# Designing a minibinder for an ester cyclase

The target is an ester cyclase from Anaeromyxobacter.

Target sequence: MAVDIKQSHRRLFEEAWTKGNFGVFDEICDRGYRGHDPMTGDTDLEQTRETCRMYRSAFPDVKPTFLGSYADGDTVVTHWRMTGTHRGALMGIEPTGTRCTVEGISLAKFKGGKIVEEWTQWDGLGLLRQLGVAPTAQPGAGARPPETRPHA

Starting binder sequence: MRRIVAAIVMYNEIDGEDIATVVLVFKDEDGLSLTIVRIPADELADAMDGRRISVRALKRLLRKHGHDVLDDVVGEDEEVDFSISDEYRRRR

A model of the two together, with the target as the first chain:
């Protein structure tokens, strides 16, 4: 029975980010999950769950909007927008009350109906600018990850 | 041949220059792929109409800066819609 990976990836966003159901990571992601994100680098499943919890703590009203979803074989790409109000401490930044909006793209590779690896690109520095933090030039901090060519 | 299926742009100052980081997602017979290129932000902003740029114009701009990633793309008359912030254009 084939899993609808577009719907499964979207459900991960809705359950974890909108609803705060962090148990969904165990349902949809493989225990050996690896994530790649410009703000956190490479993470395992527990680190990814904790990152989601950290952002929800800072933005309790965070809500994803899906701008597009594209699938090929066992790979899905989800183009998303996140909105939320900065009401909790984030990386040492006290709550600002600012309503923030960022966009990103997440590419997830499925195996056996579960996500085994995920790559995300999003404007984390743009988030910091919205919070009134002047981004500092950090050699390599904005360096793009290697081009990925997920294989079906 | 491949087609652009999603794109975003991010604007940041890097080493004293305003840089547009463009993320492109492609689909072809081998699947989905993702490519990142960086170009001067003002040149991208000047080539755009609002949040959009034609594939043809984007291809020309990327080639000017040494990126041939759009050489094998179909749909040159289509537009790329960058949904993320046009703050850089408003600044000018």
């Amino acid at each position: 029975m084939a899993v609808d990976i577009k719907q499964s990836h979207r459900r991960l966003f809705e359950e974890a980010w909108t609803k705060g159901n962090f148990g969904v990571f165990d349902e949809i992601c493989d225990r050996g999950y690896r994530g790649h994100d410009p703000m956190t680098g490479d993470t395992d499943l527990e680190q990814t769950r904790e990152t989601c919890r950290m952002y929800r703590s800072a933005f309790p009203d965070v809500k994803p909007t899906f701008l597009g979803s594209y699938a090929d074989g066992d790979t899905v790409v989800t183009h998303w927008r996140m909105t939320g109000t900065h009401r909790g401490a984030l990386m040492g930044i006290e709550p600002t009350g600012t309503r923030c909006t960022v966009e990103g793209i997440s590419l997830a590779k499925f195996k056996g109906g579960k996500i085994v690896e995920e790559w995300t690109q999003w404007d984390g520095l743009g988030l910091l600018r919205q919070l009134g933090v002047a981004p500092t030039a950090q050699p390599g901090a904005g360096a793009r990850p290697p081009e990925t060519r997920p294989h079906a | 041949m491949r087609r652009i299926v999603a794109a975003i742009v991010m604007y940041n100052e890097i080493d004293g220059e305003d840089i547009a980081t463009v993320v492109l997602v492609f689909k072809d017979e081998d699947g989905l792929s993702l490519t990142i290129v960086r170009i001067p932000a003002d040149e991208l902003a000047d080539a755009m109409d609002g949040r959009r740029i034609s594939v043809r114009a984007l291809k020309r701009l990327l080639r000017k800066h040494g990126h041939d990633v759009l050489d094998d793309v179909v749909g040159e008359d289509e537009e790329v819609d960058f949904s993320i912030s046009d703050e850089y254009r408003r600044r000018r």

Every structure and outcome here comes from computational prediction, and none from measurement.

1. The binder's Ile8, on its first strand, rests against target His79 and Ile105, and its Ile36, on the third, against target Gln121 and Pro145. Are the replacements Ile8 to Leu and Ile36 to Ala predicted to improve on the start? Yes, greatly, and this becomes the running best. The binder shifts: Leu8 lies along target Glu103, Gly104 and Ile105, and Ala36 keeps Gln121. Binder Asn12, Leu32 and Leu34 also gain contacts, so the pair may help by reseating the strands.

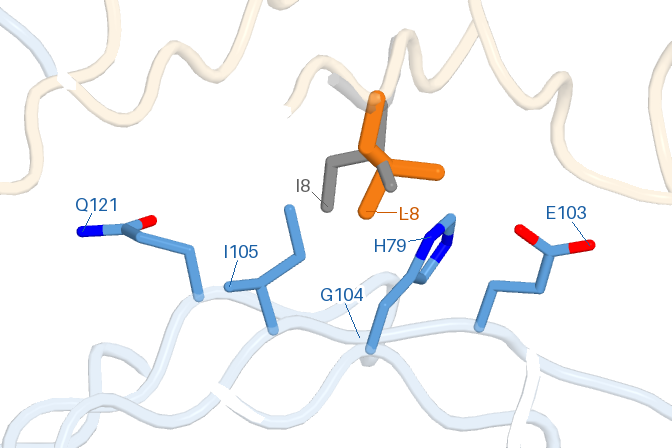
Ile8 to Leu near target His79, Glu103 and Ile105, with the old side chain gray, the new one orange and target residues blue. The close-ups each come from a single predicted structure, whose polar contacts are dashed; a bond that most other predictions lack is treated as absent in the text.

2. The binder's first-strand Met10 presses on target Trp122 and Asp123, its Ala36 meets target Gln121, and its loop residue Ile84 grazes target Glu103. True or false: Met10 to Gln, Ala36 to Leu and Ile84 to Val weaken predicted binding? True, by a wide margin. The variant cannot be placed reliably, so contacts offer no explanation, though polar glutamine may substitute poorly for methionine.

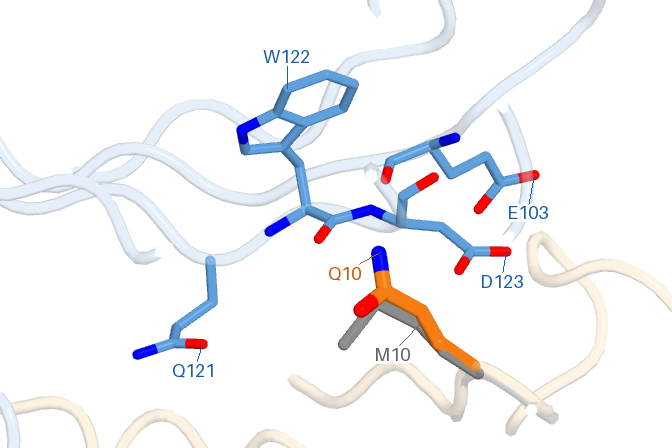
Met10 to Gln, overlaid on the earlier pose, near target Trp122 and Asp123.

3. The binder's first-strand Asn12 hydrogen-bonds to target Asp123, Arg129 and the Gly126 backbone, and leans on Leu125; its neighbor Glu13 has no steady partner. True or false: with Asn12 to Val and Glu13 to Gly, modelled binding is less tight than the running best's? True, far less tight. The binder moves, and Val12 only brushes Asp123 and Arg129. Valine's side chain cannot hydrogen-bond, a likely cost, and glycine may also loosen the strand.

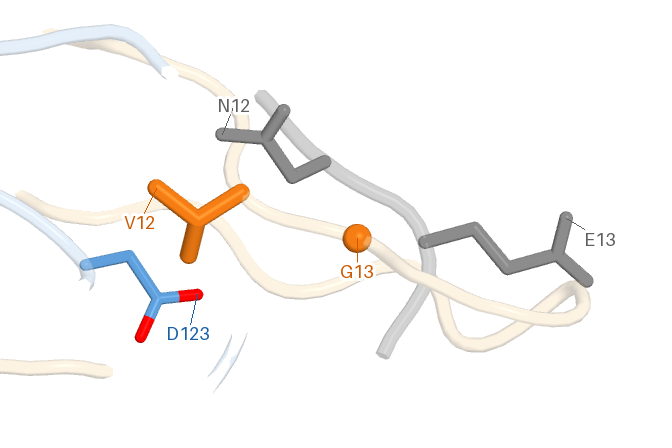
Asn12 to Val and Glu13 to Gly near target Asp123, with the old binder overlaid on the new pose.

4. Binder Met10 sits against target Trp122 and Asp123, binder Tyr11 bonds through its backbone to target Arg129, and the binder's loop residue Glu78 makes no lasting contact. Where do Met10 to Gly, Tyr11 to Phe and Glu78 to Asp together belong: stronger, weaker or unchanged? Much weaker, the prediction says. In a shifted pose, Gly10 scarcely reaches Asp123, and binder positions 11 and 12 lose their bonds to Arg129. Removing methionine's side chain plausibly unseats this stretch.

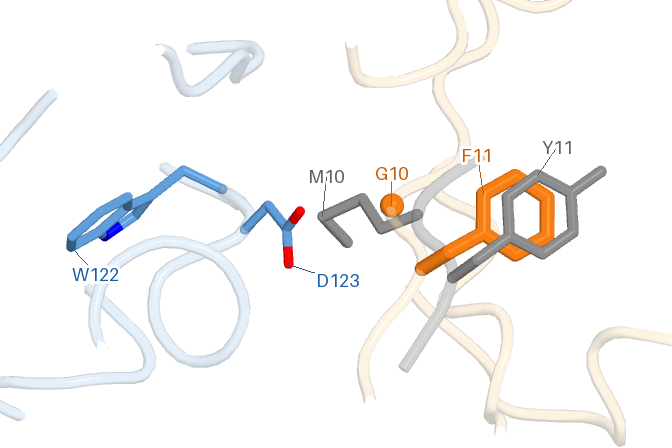
Met10 to Gly and Tyr11 to Phe near target Trp122 and Asp123.

5. The binder's second-strand Val25 nestles against target Val77 and Ile105, while its loop residue Asp30 has no regular partner. Would you expect Val25 to Phe with Asp30 to Asn to improve on the running best? No, the prediction is a long step backward. No dependable pose emerges; perhaps the ring is too large for this hydrophobic patch.

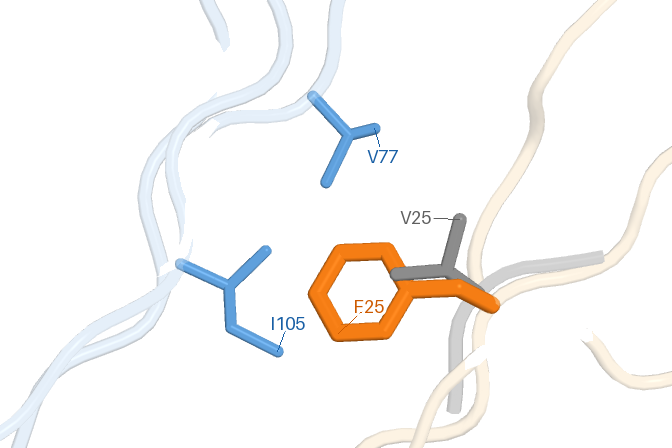
Val25 to Phe, overlaid on the earlier pose, near target Val77 and Ile105.

6. The binder's first-strand Val5 lies against target Tyr70, and its loop residue Gly31 skims target Asp72. True or false: Val5 to Ile with Gly31 to His makes a weaker predicted binder? False, it is predicted to be stronger, and both replacements carry forward. The partners stay the same, so they do not explain the gain, although isoleucine may cover the tyrosine ring more fully.

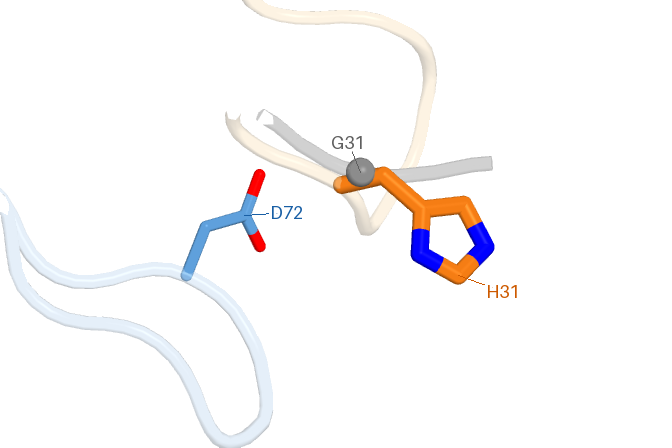
Gly31 to His beside target Asp72.

7. Binder Leu8 covers target Glu103, Gly104 and Ile105, binder Glu13 now grazes target Pro135, and the binder's third-strand Leu32 meets target Ala71, Asp72, Thr75 and Val77. True or false: Leu8 to Ser, Glu13 to Ile and Leu32 to Met loosen computed binding? True, considerably. Met32 keeps the same partners and Ile13 reaches target Thr136, but Ser8 retains only Ile105, and the shifted binder loses hydrogen bonds to target Arg129. Small, polar serine probably leaves leucine's space underfilled.

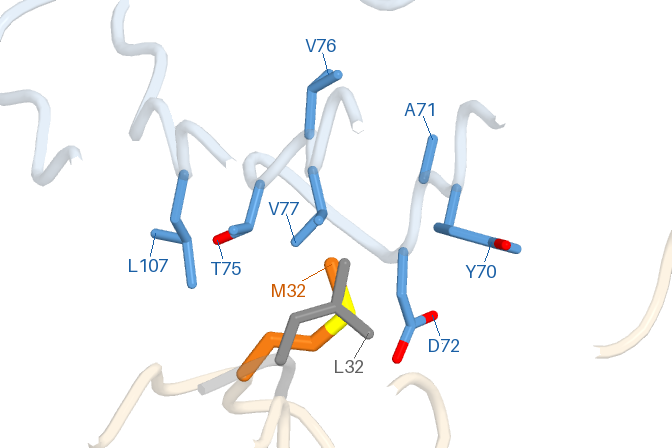
Leu32 to Met among target Ala71, Asp72, Thr75 and Val77.

8. Asp86, in a binder loop, forms a salt bridge with target Arg129. How would you sort Asp86 to Asn: stronger, weaker or no change? Stronger in the prediction, and it joins the running best. Asn86 trades the bridge for hydrogen bonds to target Asp123 and the Thr101 backbone, while binder Ser85 settles against target Glu103. A neutral amide likely suits the neighborhood of acidic Asp123 better than another negative charge does.

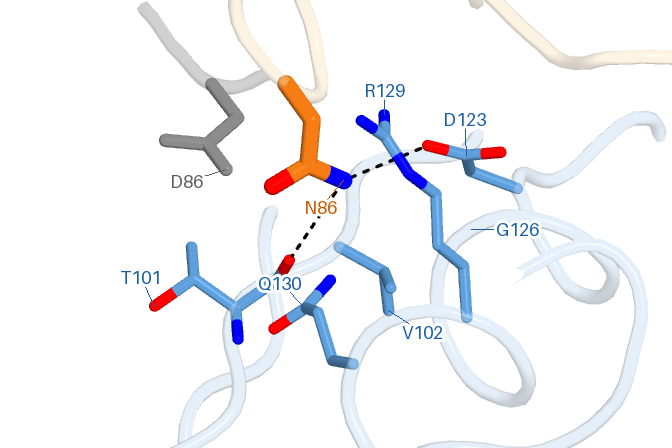
Asp86 to Asn near target Thr101, Asp123 and Arg129.

9. Binder Met10 still rests on target Trp122 and Asp123. Is Met10 to Val, on its own, predicted to be an improvement? No, it is a large step backward, with no trustworthy pose to inspect. This round isolates position 10 and, alongside the glutamine and glycine variants, suggests that the site needs a side chain both long and nonpolar.

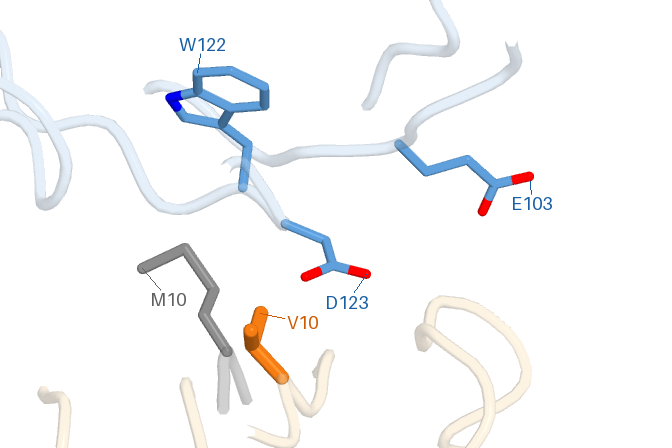
Met10 to Val near target Glu103, Trp122 and Asp123.

10. The binder's loop residue Ser83 hydrogen-bonds to target Glu103. True or false: Ser83 to Thr weakens predicted binding? False; it hardly moves, and the running best keeps serine. Thr83 holds the bond to Glu103 and adds packing and a hydrogen bond with target His79. The hydroxyl common to both residues may already supply what matters.

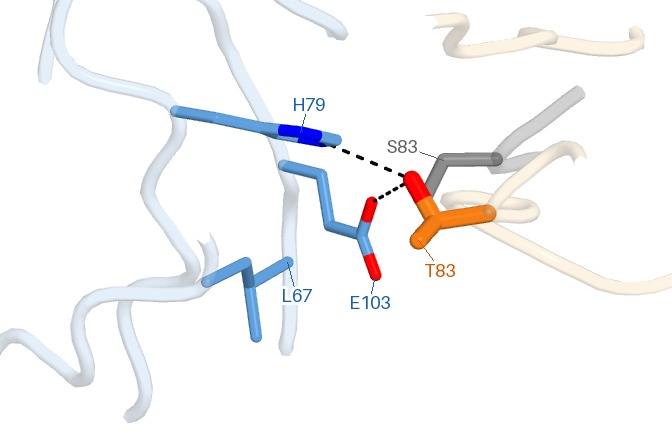
Ser83 to Thr near target Leu67, His79 and Glu103.

11. The binder's third-strand Leu34 fits among target Ile105, Leu107, Trp119 and Gln121, and its Glu13 brushes target Pro135. True or false: the variant with Glu13 to Gly and Leu34 to Phe is expected to bind less tightly? True, much less. Phe34 adds target Thr120 and Gly13 skims target Arg129 and Pro135, but binder Asn12 loses its bond to the target's Gly126 backbone. Crowding by the ring or slack from glycine could be responsible.

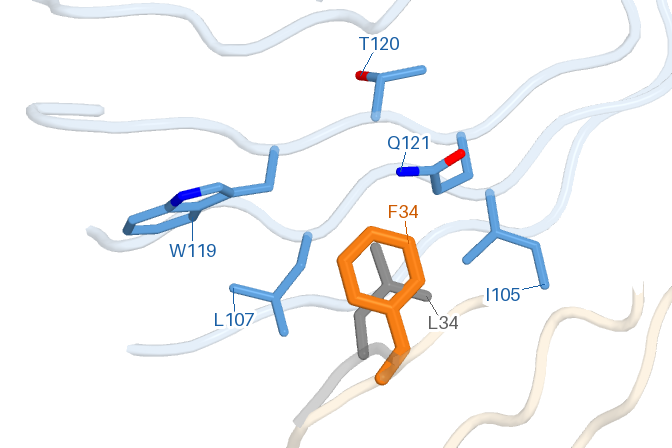
Leu34 to Phe among target Ile105, Leu107, Trp119, Thr120 and Gln121.

12. Binder Val25 touches target Val77 and Ile105, and binder Leu32 spans target Tyr70, Ala71, Asp72, Thr75 and Val77. Which bin takes Val25 to Trp with Leu32 to Tyr: stronger, weaker or unchanged? Weaker, by a large predicted margin. The pose is too uncertain to read, but both variants with an aromatic residue at position 25 fare badly, which suggests limited room.

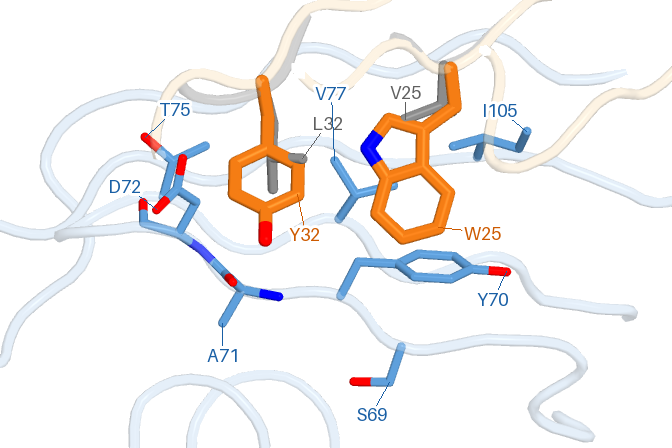
Val25 to Trp and Leu32 to Tyr, overlaid on the earlier pose, near target Tyr70, Val77 and Ile105.

13. The binder's Ile5 and Ile14, on the first strand, lean on target Tyr70 and Leu125 respectively, and its Ile84 grazes target Glu103. Are Ile5 to Arg, Ile14 to Val and Ile84 to Ala predicted to beat the running best? No, they fall far behind. Arg5 stays on Tyr70 and Ala84 brushes target Leu67 and Glu103, but Val14 loses Leu125. The binder shifts, and its Asn12 and Ser85 shed contacts, possibly because hydrophobic support is reduced.

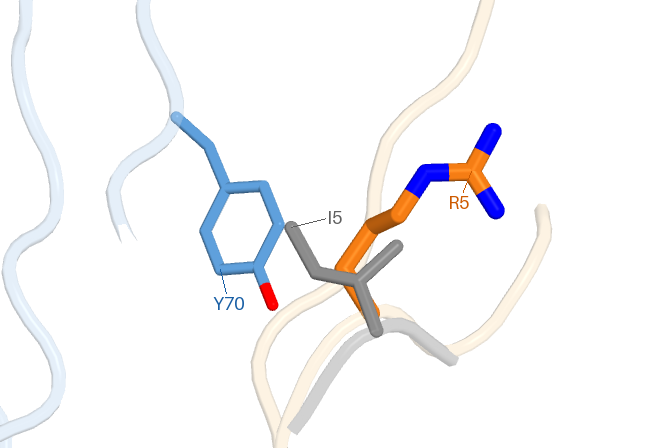
Ile5 to Arg beside target Tyr70, with the old binder overlaid on the new pose.

14. Binder Asn86 bonds to target Asp123 and the Thr101 backbone, while the binder's fourth-strand Ser54 has no stable target contact. True or false: Ser54 to Thr with Asn86 to Ser weakens modelled binding? False; it is about level, and neither is kept. Ser86 hydrogen-bonds to target Asp123 and Arg129, consistent with a site that accepts different neutral, polar residues.

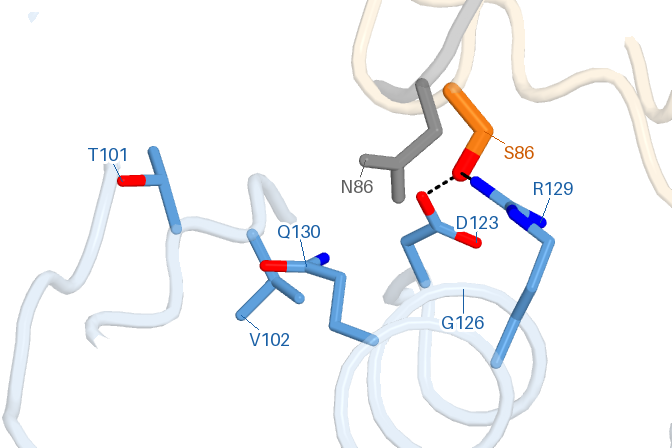
Asn86 to Ser near target Thr101, Asp123 and Arg129.

15. The binder's first-strand Ala6 touches target Tyr70, its His31 now bonds through the backbone to target Asp72, and its third-strand Thr35 has no steady partner. True or false: Ala6 to Asp, His31 to Gly and Thr35 to Val leave predicted binding less tight? False; it is tighter, and all three are kept. Asp6 lies against target Tyr70 and His79 and hydrogen-bonds to both, Gly31 only skims Asp72, and Val35 remains unengaged. The carboxylate's bonds are a plausible cause, though this round does not isolate them.

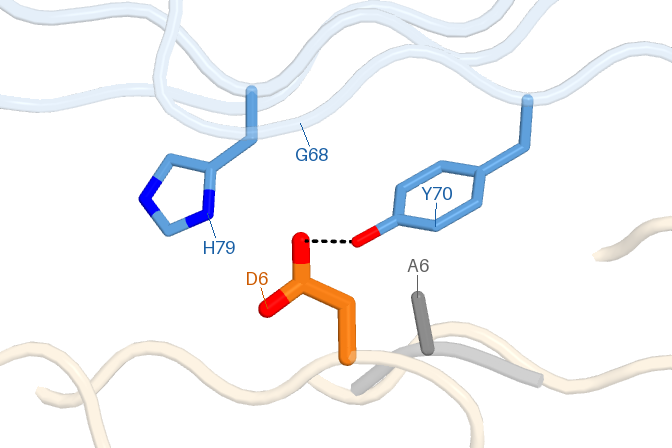
Ala6 to Asp near target Gly68, Tyr70 and His79.

The design from round 15 is the best overall, predicted to bind far better than the start. It carries Val5 to Ile, Ala6 to Asp, Ile8 to Leu, Thr35 to Val, Ile36 to Ala and Asp86 to Asn.

Final binder sequence: MRRIIDALVMYNEIDGEDIATVVLVFKDEDGLSLVAVRIPADELADAMDGRRISVRALKRLLRKHGHDVLDDVVGEDEEVDFSISNEYRRRR

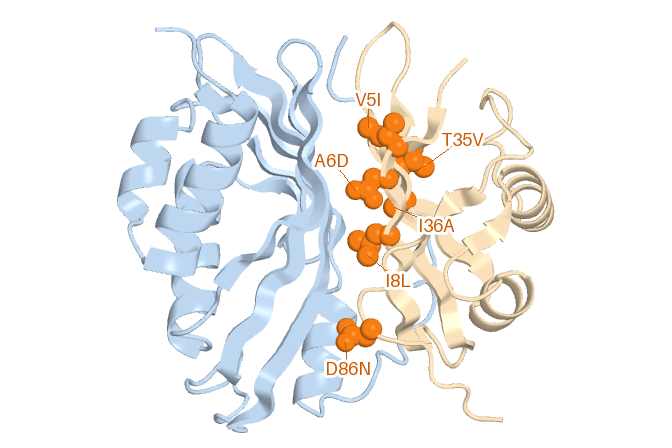
The final complex, with the target pale blue, the binder pale orange and side chains that differ from the start as orange spheres.

What, then, does this target want? The predictions favor nonpolar, nonaromatic side chains on the binder's strands: Ile5 on target Tyr70; Leu8, Val25, Leu32 and Leu34 across the surface around target Val77 and Ile105; and a small Ala36 by target Gln121. The clearest case is the binder's long Met10 against target Trp122 and Asp123.

Around that core they favor hydrogen bonds: binder Asp6 with target Tyr70 and His79, binder Asn12 with target Asp123, Gly126 and Arg129, a hydroxyl at binder position 83 for target Glu103, and neutral Asn or Ser at binder position 86.

They disfavor shortening Met10 or keeping Asp at 86, despite its salt bridge. With less certainty, because these replacements come in groups, they also argue against aromatic bulk at binder positions 25, 32 and 34, serine at 8, valine at 12 and glycine in the first strand.